Substitutions in a nanobody modelled against SpoVG

The starting design was a nanobody of 125 residues, and the model found no convincing way to seat it on its target, the septation regulator SpoVG from Eubacteriales.

Target sequence: MTITDIKIRKLIDEGKVRAVVSVTFDDSLVCHDIRVIAGEQREFIATPSRRTSDGTFIDIVHPINSAFRTFLEESVLKAYHEELDRRSQQQAPGE

Starting nanobody: QVQLVESGGGSVQAGGSLRLSCAASGYTYYIFAMGWFRQAPGKEREGVAALDLFQDETYYADSVKGRFTVSLDNAKNTVYLQMNSLKPEDTALYYCAAQDVNLGGGSSGRRIIYWGQGTQVTVSA

Residues are numbered sequentially along each chain, not by an antibody scheme. Every structure and outcome here came from computational prediction, and none from an experiment. Each trial altered the reference, meaning the best design so far, and was compared with it.

The first trial combined Y29F in CDR1 with N102W and R111Q in CDR3, at positions whose partners could not yet be assigned. The ranking was about the same. Removing a hydroxyl, adding an indole and neutralizing a charge still left the pose uncertain, and the starting design remained the reference.

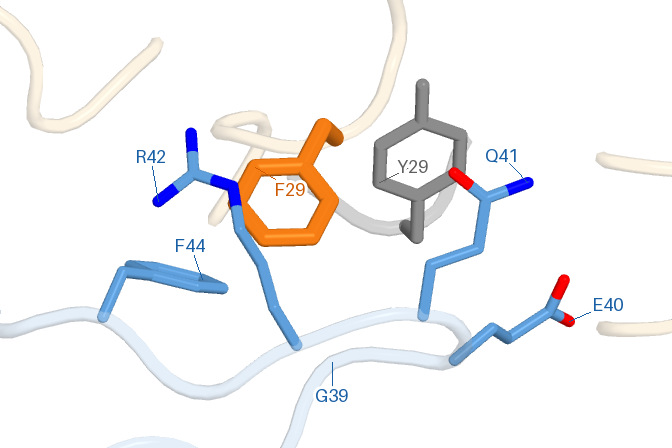
Y29F with target Gly39, Glu40, Gln41, Arg42 and Phe44; in close-ups the old side chain is gray, the new one orange and the target's residues blue. Throughout, dashed lines are the polar contacts of just the one model drawn; the discussion ignores those that don't recur across predictions.

Q99K put a positive charge in place of a neutral CDR3 amide with no assignable contacts. This variant ranked lower and was dropped. It too lacked a reliable pose, so no structural reason could be given.

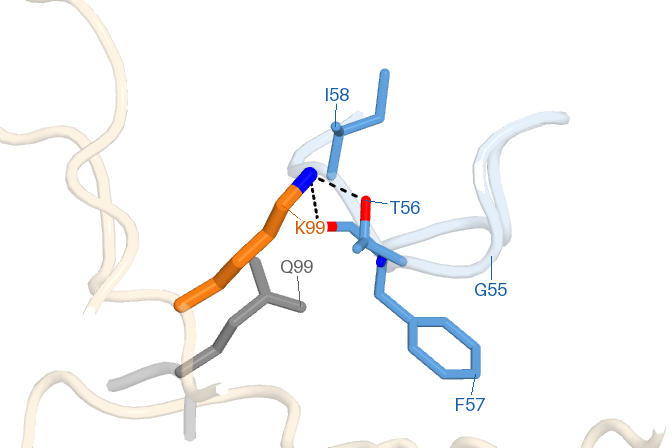
Q99K with target Gly55, Thr56, Phe57 and Ile58.

Next came Y29D in CDR1, D52N in CDR2 and G104Y in CDR3, again on the unseated starting design. The nanobody was predicted to bind better and became the reference. It now had a defined pose. Its Asp29 lay against the target's Gly39 and Glu40, hydrogen bonding to the Glu40 backbone despite the like charge nearby. Its Asn52 bonded to target Ser49 and rested on Phe57, while Tyr104 found no lasting partner. The two polar residues were plausible contributors, but the credit could not be divided.

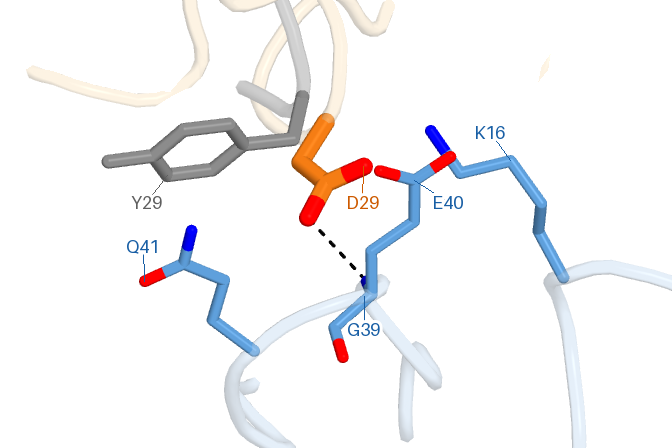
Y29D with target Lys16, Gly39, Glu40 and Gln41.

Y27R, L51H and S107I changed a residue in each CDR. Tyr27 had rested on target Gln41, Leu51 had no consistent contact, and Ser107 grazed target His62 and Ile64. The ranking hardly moved, and the reference stood. Arg27 and His51 did not engage the target, and Ile107 only grazed the same pair. Elsewhere, binder Arg110 met target Ile58 and binder Asn52 lost its bond to Ser49, changes that may have been minor or offsetting.

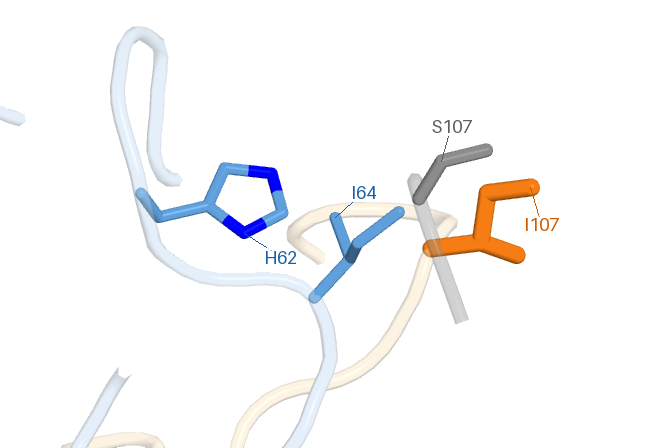
S107I with target His62 and Ile64.

S107P replaced the same CDR3 serine, at the margin of target His62 and Ile64. The design ranked higher, and the proline was carried forward. Its contacts were as faint as before and did not explain the gain. Proline restricts the backbone, so it may have steadied a useful conformation of this glycine-rich loop.

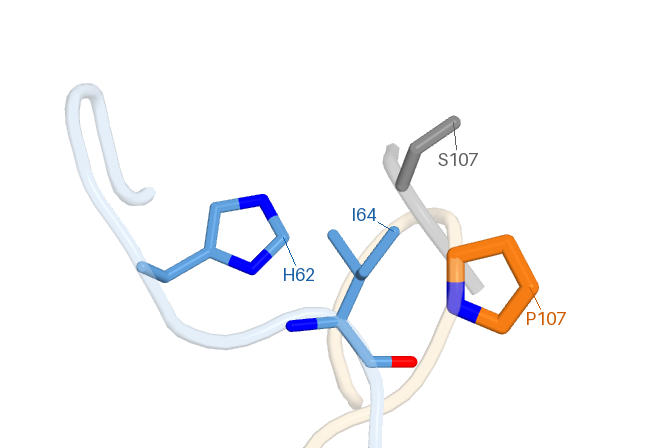
S107P with target His62 and Ile64.

F32S removed a CDR1 ring that had leaned on target Phe57. Predicted binding improved, making this the new reference. Ser32 had no persistent contact, but the interface rearranged. Binder Gly109 and Arg111 gained hydrogen bonds to target His62 and Ser49, and binder Tyr59 replaced Phe37 against target Gly55. Binder Gln99 and Arg111 gave up packing on Phe57 and Asp59, respectively. The bulky ring may have kept the other loops from settling against the target.

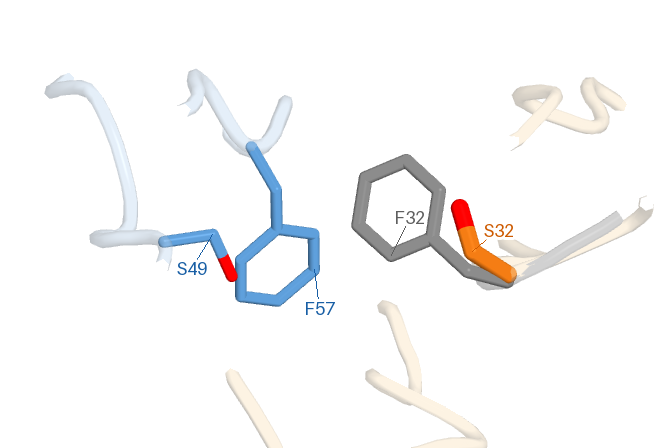
F32S with target Ser49 and Phe57.

L53I and T58I, at CDR2 positions with no regular target contact, were tried with G106S, where the CDR3 glycine brushed target His62, Pro63 and Ile64. The variant ranked level with the reference and was not kept. Neither isoleucine engaged the target, and Ser106 stayed peripheral, which probably limited their effect. Binder Ala50 reached target Phe57, while binder Gly109 lost its bond to His62.

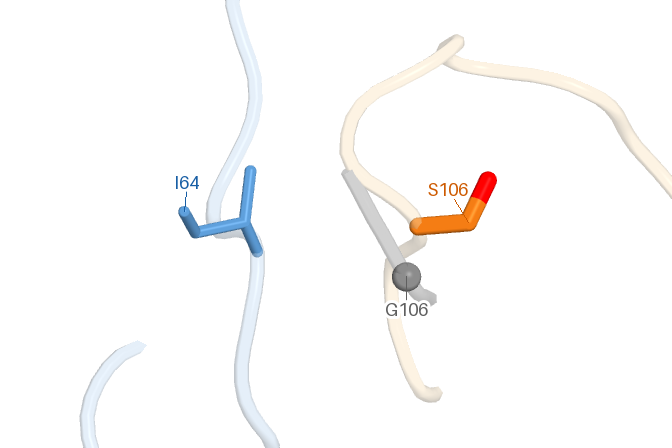
G106S with target Ile64.

Y30W, V101F and N102K altered a CDR1 residue and two in CDR3. Tyr30 had bonded to target Arg42 and lain on Phe44, Val101 had covered target Phe44 and Ala46, and Asn102 had bonded to target Asp59 and, through its backbone, Arg69. The design ranked far lower and was discarded. Trp30 touched Arg42 and Phe44 without the hydrogen bond, Phe101 kept only Ala46, and Lys102 lost both partners. CDR2 contacts with target Val17 and Ser49 also suffered. The larger side chains probably disrupted a close fit, though none could be blamed individually.

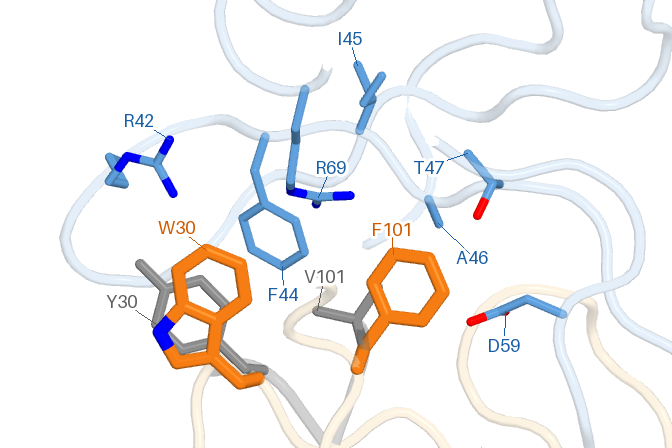
V101F and Y30W with target Arg42, Phe44, Ile45, Ala46, Thr47, Asp59 and Arg69.

G106S was then tested alone, on the glycine that skirted the target's His62 to Ile64 loop. Predicted binding was essentially unchanged, and the glycine stayed. Ser106 just reached His62, and the backbones of binder Leu103 and Gly109 lost their bonds to target Arg69 and His62. Those bonds apparently mattered little by themselves.

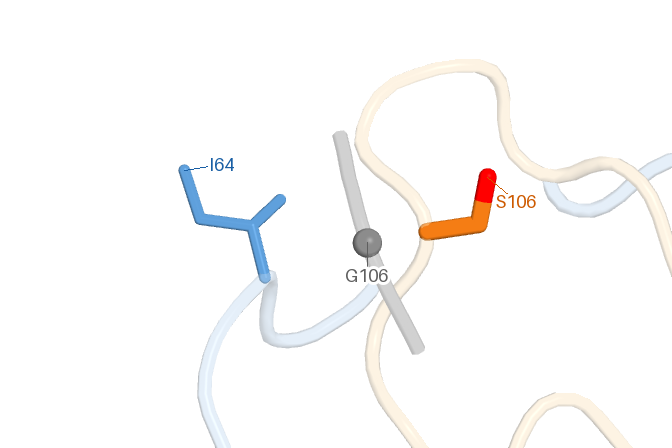
G106S with target Ile64.

G109V added a branched side chain to a CDR3 residue whose backbone bonded to target His62 and paired with the backbone of Asp59. The nanobody was predicted to bind worse, so glycine was retained. Val109 kept the pairing and touched target Ile58, but the His62 bond went, as did that between binder Asn102 and Asp59. New contacts from binder Gln99 and Tyr104 did not compensate. The loop may have needed glycine's small size or conformational freedom here.

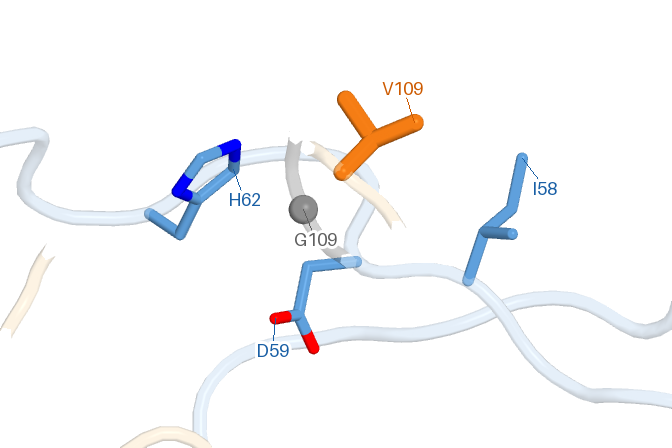
G109V with target Ile58, Asp59 and His62.

L53I, now by itself, exchanged a CDR2 leucine that had no stable contact for its isomer. It made no appreciable difference to the ranking and was set aside. Ile53 only skimmed target Val17, and binder Phe37, Ala50 and Tyr59 shifted their packing along the target's Gly55 to Phe57 strand. So conservative a change at the edge of the interface probably had little to offer.

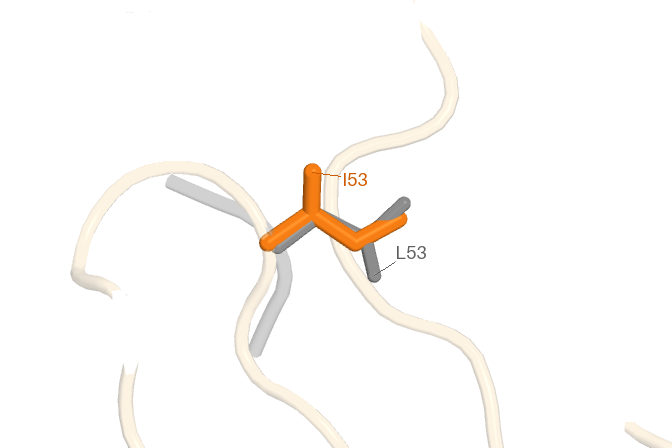
L53I, with no target residue near enough to be drawn.

Q99Y replaced the CDR3 glutamine that now rested on target Thr56 and hydrogen bonded to the Phe57 backbone. Predicted binding became much worse, and the substitution was rejected. Tyr99 still touched Thr56 but made no such bond, and binder Asn102 lost its bond to target Asp59. A slender, flexible amide seemed to suit the edge of this strand better than a rigid ring, consistent with the earlier setback from lysine, which cannot accept a hydrogen bond through its side chain.

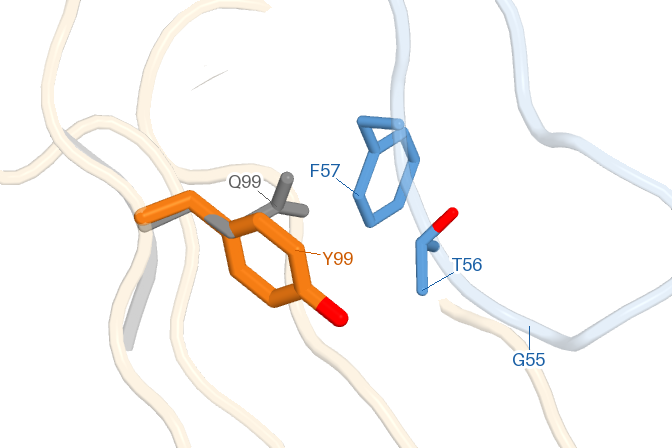
Q99Y with target Gly55, Thr56 and Phe57.

D29Y restored the original CDR1 tyrosine alongside N52E and Q55V in CDR2. Asp29 had bonded to the backbone of target Glu40 and Gln41, Asn52 had met target Ser49 and Phe57, and Gln55 had lain on target Arg35 while bonding to Asp33 and Ser49. The combination ranked far below the reference and went no further. Glu52 preserved its predecessor's contacts, but Tyr29 merely touched Glu40 and Val55 only Arg35. The lost hydrogen bonds at these two positions were the likeliest cause, although the new charge could also have contributed.

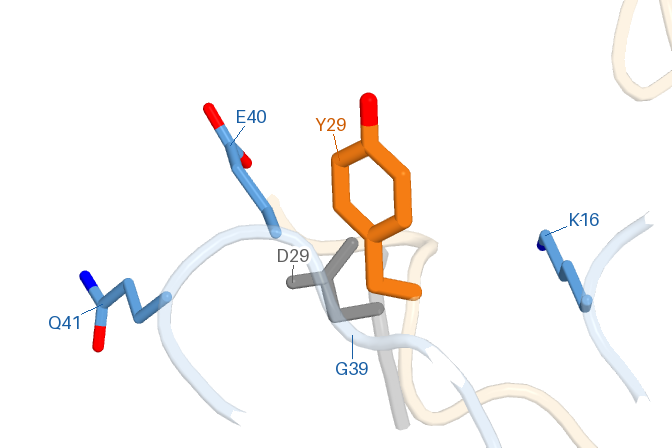
D29Y with target Lys16, Gly39, Glu40 and Gln41.

D100L made a CDR3 aspartate with no steady partner hydrophobic. The result was a near tie, leaving the reference in place. Leu100 also stayed clear of the target. Binder Tyr30 and Asn102 lost their bonds to target Arg42 and Asp59, while binder Asp29 gained a salt bridge to target Lys16, Leu103 reached Phe44, and Tyr104 paired with the Ser66 backbone. These gains and losses may have cancelled.

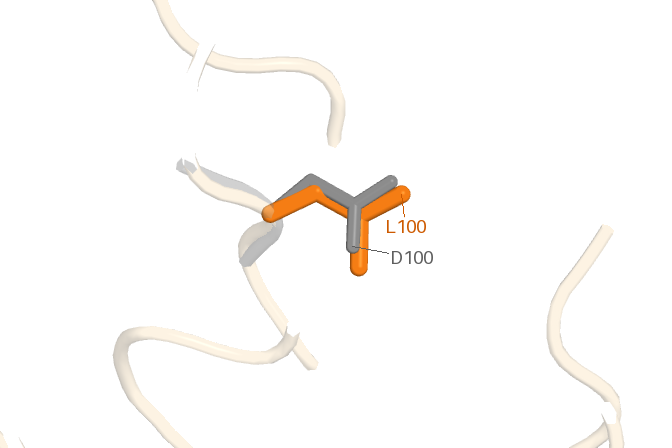
D100L, with no target residue close enough to appear.

A33F enlarged a CDR1 alanine that sat against target Phe57. The variant ranked lower and was not adopted. Phe33 met the same ring, and binder Tyr59 and Gln99 gained contacts with target Arg51 and Phe57, but binder Asn52 and Gln55 each lost a hydrogen bond to Ser49. As suspected at position 32, aromatic bulk near Phe57 probably displaced neighboring residues.

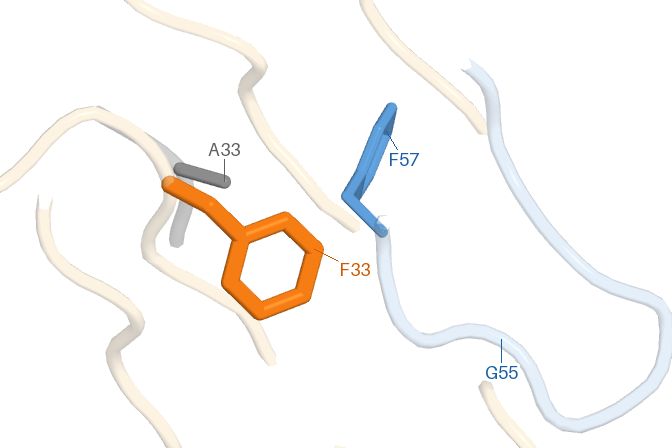
A33F with target Gly55 and Phe57.

Y30R, Q99S and G106R changed the CDR1 tyrosine on target Arg42 and Phe44, the CDR3 glutamine on Thr56 and Phe57, and the CDR3 glycine near His62. This design was predicted to bind far worse and was abandoned. Arg30 kept Phe44 but brought a positive charge close to Arg42, Ser99 fell short of the target, and Arg106 scarcely met His62, which lost its bond to binder Gly109. Repulsion and the missing glutamine contacts were both plausible causes.

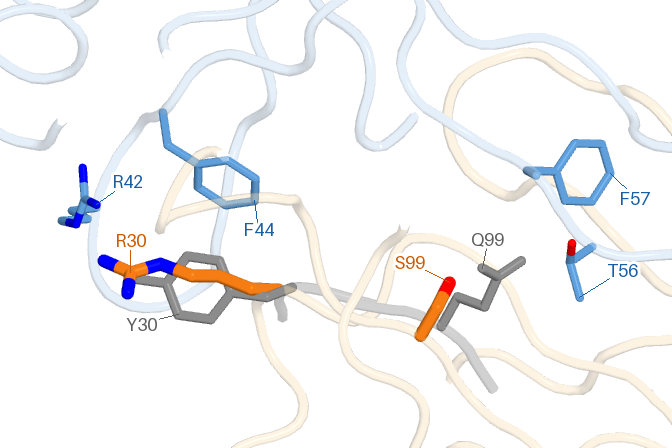
Y30R and Q99S with target Arg42, Phe44, Thr56 and Phe57.

D29N removed the charge, while keeping the shape, of the CDR1 residue bonded to the backbone of target Glu40 and Gln41. It ranked lower, and aspartate was kept. Asn29 still lay on Gly39 and Glu40 but formed neither bond, and binder Gln55 lost its bond to the target's Ser49 backbone. A carboxylate is a stronger acceptor for backbone NH groups than an amide, which probably outweighed any repulsion from Glu40.

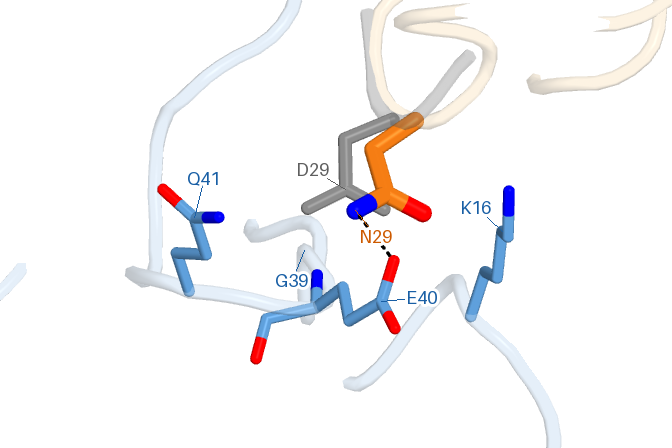
D29N with target Lys16, Gly39, Glu40 and Gln41.

Y30N, P107S and G109A replaced the tyrosine on target Arg42 and Phe44, the proline beside His62 and Ile64, and the glycine bonded to Asp59 and His62. Predicted binding worsened, and the reference held. Asn30 lost Arg42 and only brushed Phe44, Ser107 remained marginal, and Ala109 kept just the Asp59 pairing. Reversing the favorable proline substitution probably contributed, but its share could not be separated from the others.

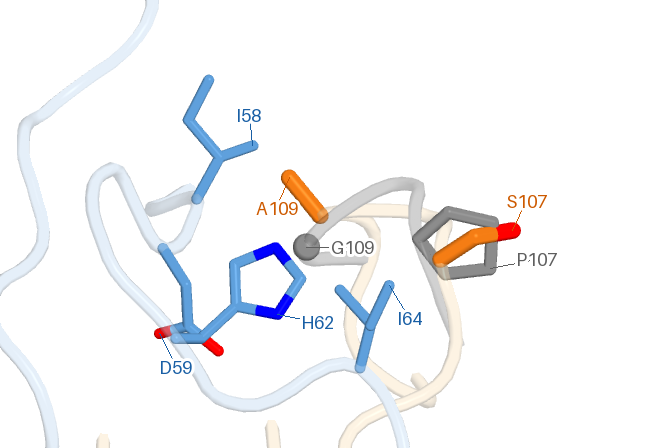
G109A and P107S with target Ile58, Asp59, His62 and Ile64.

The best design overall carried Y29D, F32S, D52N, G104Y and S107P. It ranked far higher than the start, with a moderately confident predicted interface.

Final nanobody: QVQLVESGGGSVQAGGSLRLSCAASGYTDYISAMGWFRQAPGKEREGVAALNLFQDETYYADSVKGRFTVSLDNAKNTVYLQMNSLKPEDTALYYCAAQDVNLYGGPSGRRIIYWGQGTQVTVSA

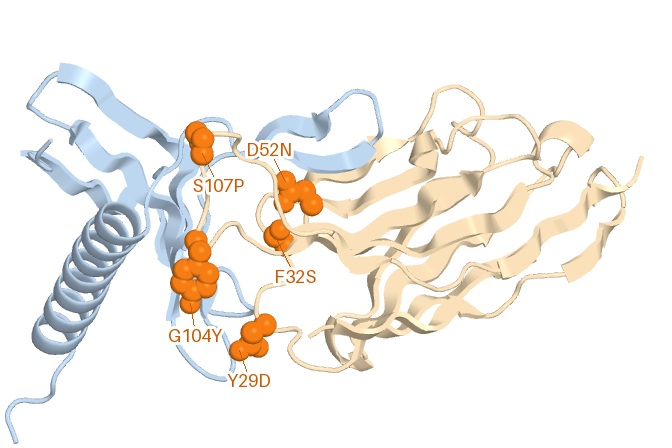
The final complex, with the target pale blue, the binder pale orange and side chains that differ from the start as orange spheres.

Against this target, the predictions favored polar groups placed along exposed backbone, with closely fitted packing between them. The clearest preferences were for a carboxylate at binder position 29, facing the target's Glu40 and Gln41 backbone, and glutamine at 99, on the Thr56 and Phe57 strand. Small residues at binder positions 32 and 33 suited the space near target Phe57, while CDR3 did best with proline at 107 and glycine at 109.

The rest of the modelled interface was tested only in combinations or not at all. Binder Tyr30, Phe54 and Val101 supplied aromatic and aliphatic cover for target Phe44, with the latter two also on Ala46. The amides of binder Asn52 and Gln55 bonded to target Ser49, and binder Asn102 and Arg111 engaged target Asp59. The predictions discouraged aromatic bulk at binder positions 32, 33 and 99, a branched side chain at 109 and loss of the charge at 29, and less directly a positive charge beside target Arg42. The substitutions tried alone at positions 53, 100 and 106, which made little or no contact, brought no predicted benefit.